A nanobody against a polymerase beta nucleotidyltransferase domain

The starting design is a 119-residue nanobody that lays its CDR loops across helices, strands and loops of a polymerase beta nucleotidyltransferase domain-containing protein from Cytophagales. Structures and outcomes alike reflect a computed view of the interface, not lab measurements.

Target sequence: MTTQEQNTAIINYLMPYKPTKIGVFGSVARGENTNNSDLDLLINLGTPIDLFQFMEIWDDLEVLLNTKVDLVTENALKSSNQRVQKNINQDIVFIYEK

Starting nanobody: EVQLLESGGGEVQPGGSLRLSCAASGFTLSNYRMSWYRQAPGKQREWVSVIFKYGEIFYAESVKGRFTISRDNAKNTLYLQMSSLRAEDTAVYYCAKYTFEDGEQFDYWGQGTLVTVKP

Residues are numbered sequentially along each chain, without an antibody numbering scheme. In CDR2, the binder's F52 rests on a hydrophobic helical patch made of target L51, F54 and W58, and binder F58 and framework W47 also lean on L51. Binder K53 forms salt bridges with an acidic cluster, target D38, D40 and D70. Next to it, binder Y54 lies against target F25, D40, D70, V72 and I88 and hydrogen bonds to D40, while binder E56 touches target V72 and A76.

From CDR1, Y32 lies along target K68 and R33 pairs with target D59. From CDR3, Y98 hydrogen bonds to target D59 and E62, F100 covers target E62, N66 and T67, and Q105 hydrogen bonds to the backbone of target D59. Every change is to the binder, and each variant is built on and compared with the working design, the best one so far.

The first variant combines F52->E, K53->N and F100->R, and predicted affinity falls sharply. It has no reliable pose, so any explanation rests on the old contacts. A carboxylate would face the hydrophobic patch, the acidic cluster would lose its lysine, and CDR3 would lose a packing ring. Any of these could be responsible.

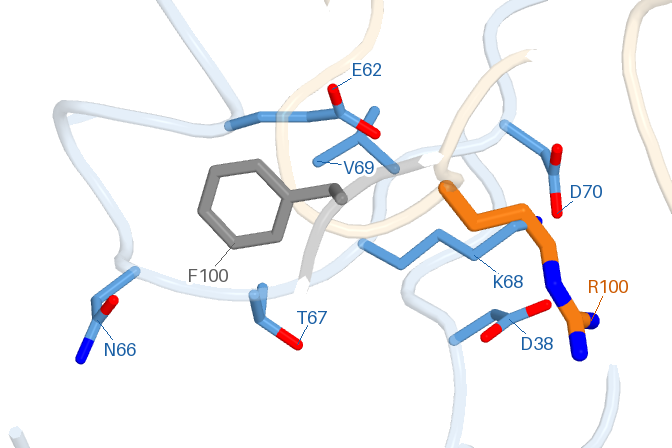
F100->R laid onto the earlier pose near target E62, N66 and T67, with the old side chain gray, the new one orange and target residues blue. Dashes in these pictures mark polar contacts in a single prediction; the description keeps to bonds found in a majority of the models.

With R33->W alone, predicted affinity falls. The placement is uncertain, but tryptophan cannot keep the salt bridge to target D59, and its hydrophobic surface apparently does not make up the loss.

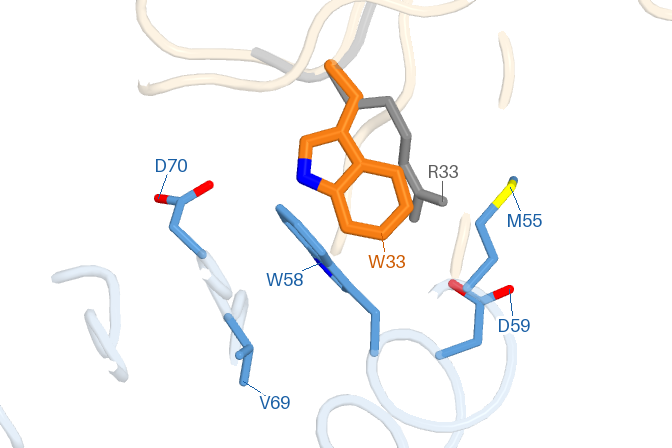
R33->W laid onto the earlier pose, beside target M55, W58 and D59.

R33->S also makes predicted affinity fall, again without a dependable pose. Serine is short and neutral. Since a large and a small replacement both do worse, the likely common cause is the missing charge opposite target D59.

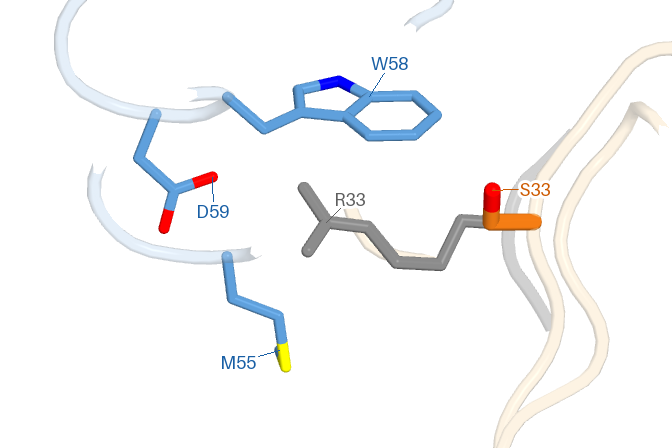
R33->S laid onto the earlier pose, with target M55, W58 and D59.

Next come Y32->L, E56->F and Y98->F together, and predicted affinity falls a long way. No clear binding mode emerges. Phenylalanine at 98 lacks the hydroxyl for bonding to target D59 and E62, and leucine removes the ring beside target K68. Whether a ring at 56 suits target V72 and A76 cannot be separated from those effects.

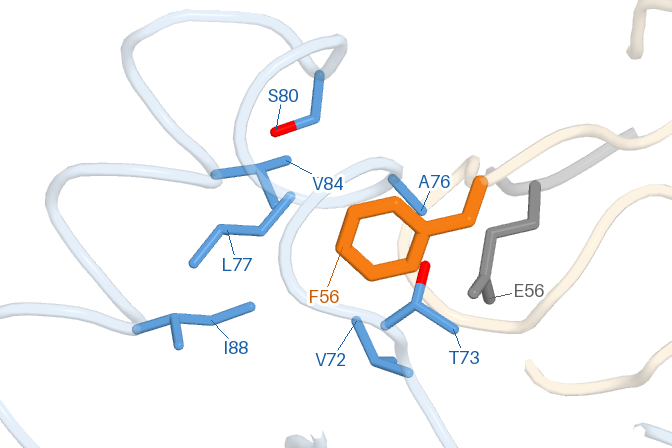
E56->F near target V72, A76 and V84.

Y32->F, F52->H, F58->Y and F100->Y bring a large fall in predicted affinity. Each change keeps a ring, yet the complex is no longer well defined. The more polar histidine against target L51, F54 and W58 is a reasonable suspect, though it is not tested alone.

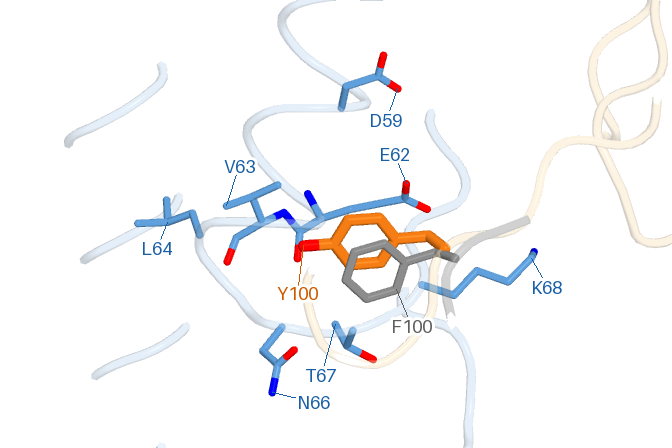
F100->Y laid onto the earlier pose, near target E62, N66, T67 and K68.

For V50->F, Y54->F and E56->W, predicted affinity falls. Binder V50 has no steady target contact to lose, but the variant adds bulk at both 50 and 56 and removes the tyrosine hydroxyl near target D40. Crowding or a lost hydrogen bond would fit, and the pose is too uncertain to decide between them.

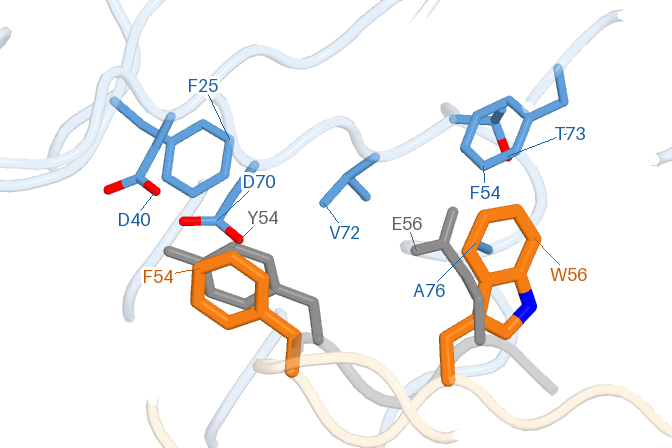
Y54->F and E56->W among target F25, D40, V72 and A76.

The single change R33->L makes predicted affinity fall steeply. Like tryptophan and serine, leucine offers target D59 no charge, which strengthens the case for that salt bridge. With no trustworthy pose, the contacts do not explain why leucine costs more.

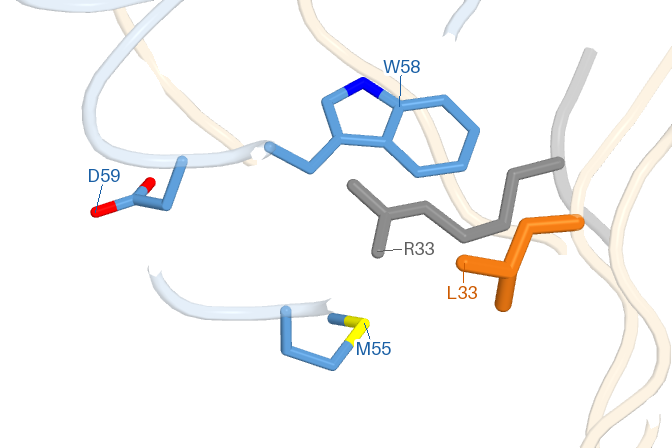
R33->L beside target M55, W58 and D59.

When F52->H, K53->H, E56->D and Y98->V are combined, predicted affinity falls heavily. The binder cannot be placed with confidence. Histidine is shorter than lysine and mostly neutral, so it is probably a poor partner for the target's acidic cluster. The variant also gives up the phenyl ring at 52 and the side-chain hydrogen bonds at 98.

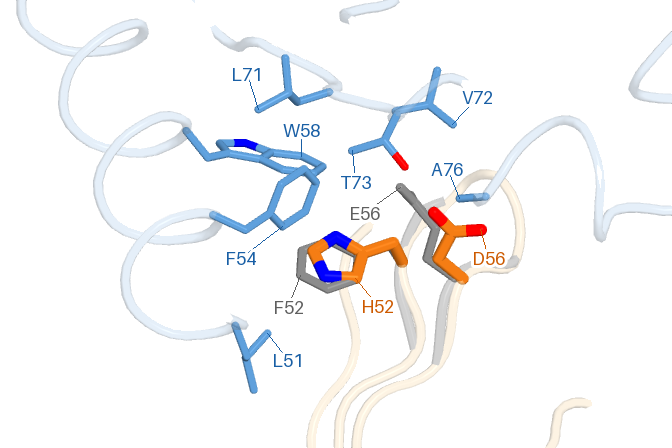
F52->H and E56->D laid onto the earlier pose, with target L51, F54, W58, V72 and A76.

F52->M on its own produces a large fall in predicted affinity and leaves the pose unresolved. Methionine is hydrophobic too, so greasiness alone seems insufficient here. Target F54 and W58 probably favor a flat, rigid aromatic partner over a flexible chain.

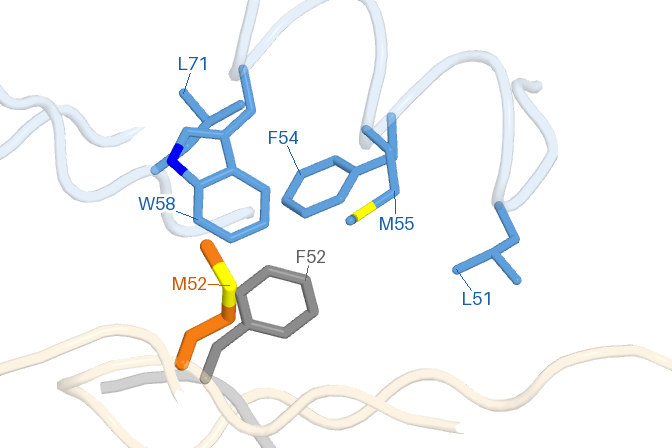
F52->M next to target L51, F54, M55 and W58.

With F52->Y, E56->M and Y98->N, predicted affinity again falls sharply. There is no settled structure to inspect. Tyrosine would bring a hydroxyl to the hydrophobic patch, and asparagine may be too short to reach target D59 and E62, but the blame cannot be assigned to one change.

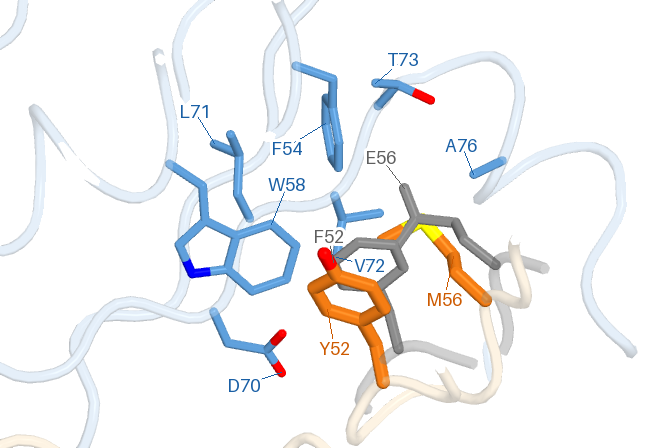
E56->M and F52->Y near target F54, W58, V72 and A76.

With Y98->R alone, predicted affinity rises, and this becomes the working design. The tyrosine's hydrogen bonds to target D59 and E62 give way to a salt bridge with D59, so a positive charge appears to suit this acidic helix face. Packing also extends elsewhere, as binder F52 picks up target M55 and binder F100 reaches target V63 and K68.

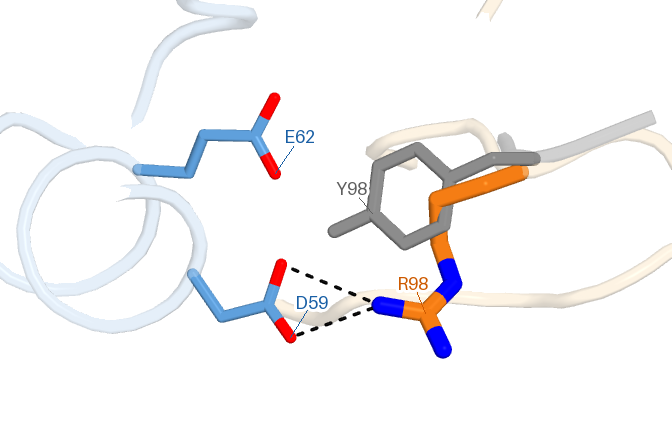
Y98->R with target D59 and E62.

On that background, Y54->F, E56->T and F58->N make predicted affinity fall a long way. In the working design, Y54 meets target F25, I88 and D40, E56 meets target A76, and F58 meets target L51. The variant sits differently: its F54 rests on target P16 and Y17, its T56 only grazes target N12, Y13 and L64, and its N58 hydrogen bonds to the L64 backbone. The move suggests that the altered CDR2 no longer fits the original site well.

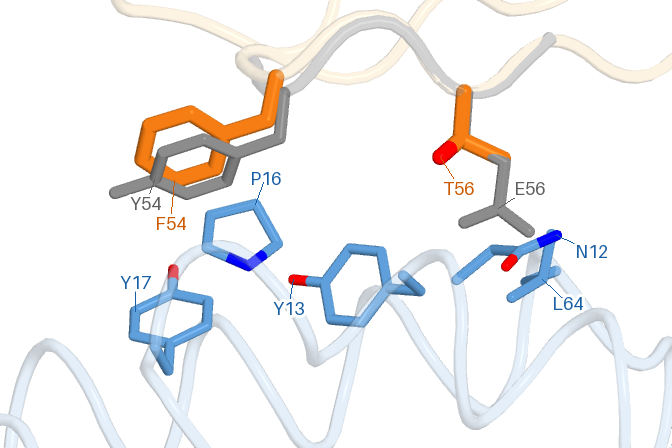
Y54->F and E56->T, with the old binder laid onto the variant's pose, near target N12, Y13, P16, Y17 and L64.

The combination R33->Q, V50->G and Y54->P gives a steep fall in predicted affinity, with no convincing pose. Glutamine removes the charge from a side chain that lies on target M55 and pairs with D59. Proline removes the ring and hydroxyl at 54. Binder V50 only brushes target L51, but glycine and proline could both disturb the shape of CDR2.

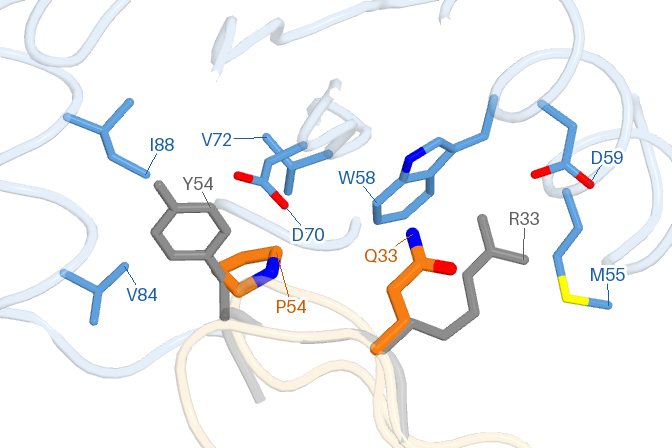
Y54->P and R33->Q laid onto the earlier pose, with target M55, D59, V72 and I88.

After Y32->N, F52->I, F58->I and R98->T, predicted affinity falls greatly. The new contacts cannot be read reliably. Both phenyl rings on the target's hydrophobic helix become branched aliphatic groups, the ring beside target K68 goes, and position 98 loses its salt bridge to target D59, so several losses may add up.

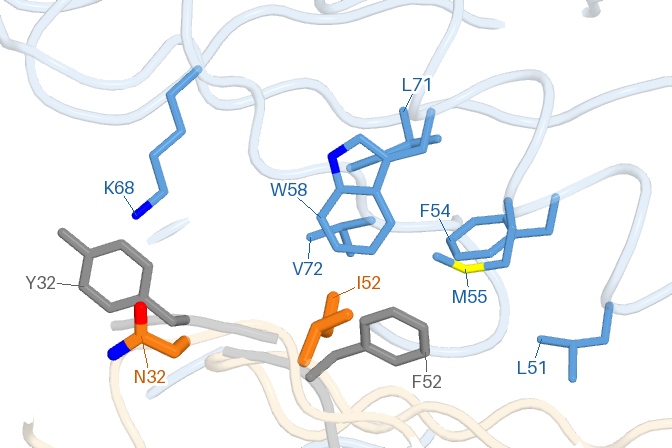
F52->I and Y32->N with target L51, F54, M55, W58 and K68.

Y32->D, Y54->I and R98->K together make predicted affinity rise sharply, and all are carried into the working design. Binder D32 turns simple packing against target K68 into a salt bridge, and K98 keeps the pairing with target D59. Binder I54 gives up target F25, I88 and the hydrogen bond to D40, settling on V72, A76, S80 and V84 instead. Elsewhere, binder R33 gains target W58, while binder K53 loses its bridge to D40 and binder N31 its backbone hydrogen bond to K68. The new charge pair is an attractive explanation, although this variant does not isolate it.

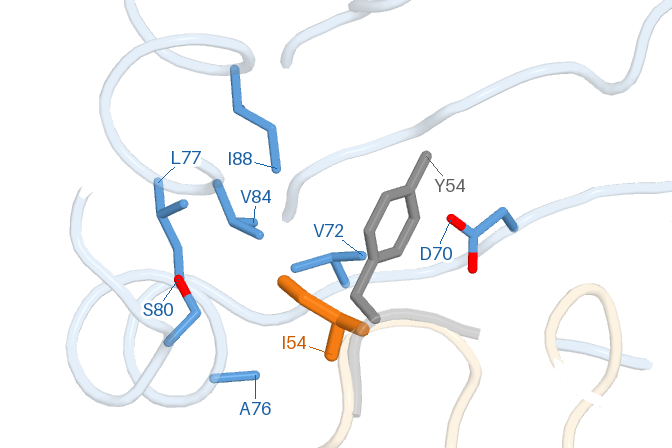
Y54->I among target V72, A76, S80 and V84.

With I54->Y, F58->Y, K98->H and Q105->N, predicted affinity rises, and this variant takes over as the working design. The restored Y54 lies against target F25, V72 and I88 and bonds to D40 again, and the links from binder K53 to D40 and from binder N31 to target K68 return. Binder Y58 stays on target L51. Binder H98 trades the salt bridge with target D59 for packing and a hydrogen bond at E62, so a full positive charge may not be essential at 98. Binder N105 loses the bond to the D59 backbone but still touches D59 and bonds to E62. The rebuilt network around D40 may contribute, but the gain belongs to the whole set.

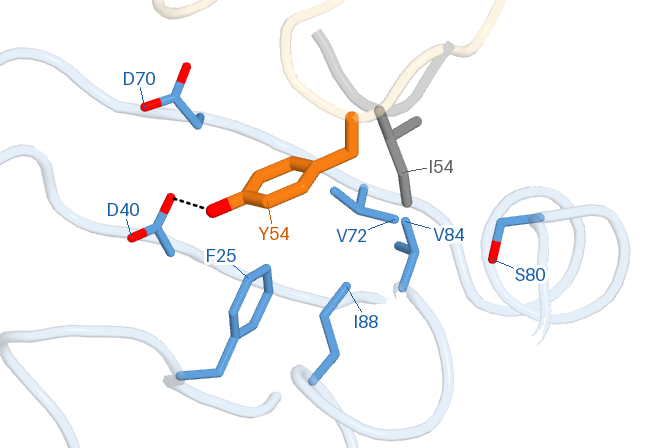
I54->Y among target F25, D40, V72 and I88.

R33->K, E56->L and Y58->I cause a large fall in predicted affinity, and the binding mode becomes uncertain. Lysine keeps the charge but lacks arginine's flat guanidinium group, which may matter for lying on target M55 and W58 while reaching D59. The changes beside target A76 and L51 could equally be responsible.

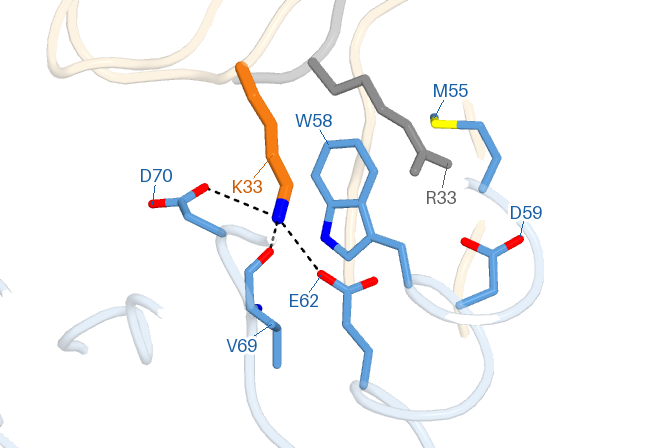
R33->K near target M55, W58 and D59.

With D32->K alone, predicted affinity falls sharply. The salt bridge to target K68 is replaced by positive charges close together, and binder N31 loses its backbone hydrogen bond to K68. Lost attraction and added repulsion are the natural reading, which supports a role for the acid at 32.

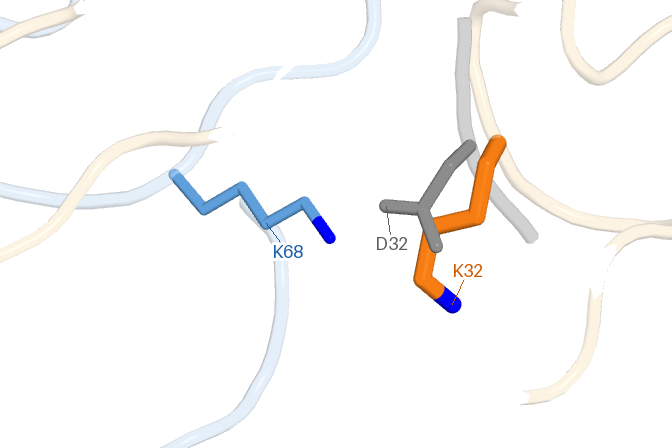
D32->K beside target K68.

The best design overall is the one made by I54->Y, F58->Y, K98->H and Q105->N. Its net differences from the start are Y32->D, F58->Y, Y98->H and Q105->N. Its predicted affinity is far above the starting design's, and its interface is modelled with confidence.

Final nanobody: EVQLLESGGGEVQPGGSLRLSCAASGFTLSNDRMSWYRQAPGKQREWVSVIFKYGEIYYAESVKGRFTISRDNAKNTLYLQMSSLRAEDTAVYYCAKHTFEDGENFDYWGQGTLVTVKP

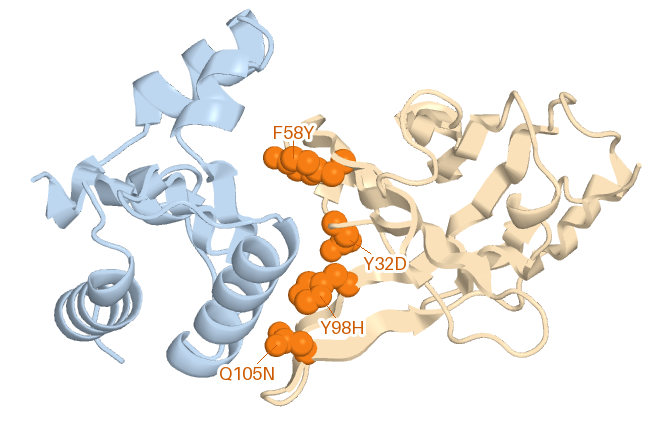
The whole final complex, with the target pale blue, the binder pale orange and the side chains that differ from the start as orange spheres.

The predictions favor a binder that covers the target's hydrophobic helical patch with aromatic rings and matches the charges around it. Single changes give the clearest guidance: phenylalanine at 52 against target F54, M55 and W58, arginine at 33 reaching target D59, and aspartate rather than lysine at 32 opposite target K68. At 98 they favor a basic or hydrogen-bonding side chain facing target D59 and E62. Arginine improves on tyrosine there, and lysine and histidine each appear in improved combinations.

The other preferences rest on modelled contacts and combined changes, so they are less certain. They are lysine at 53 in the target's acidic cluster, tyrosine at 54 beside target F25, D40 and I88 (isoleucine can be accommodated), W47 and a ring at 58 on target L51, phenylalanine at 100 over target E62, V63 and the following loop, and an amide at 105 near target D59 and E62. Every variant that replaces binder E56 does worse, though none changes it alone. The predictions argue against a neutral residue at 33, a flexible or polar substitute at 52, a positive charge at 32, and stripping several aromatic or charged contacts from CDR2 at once.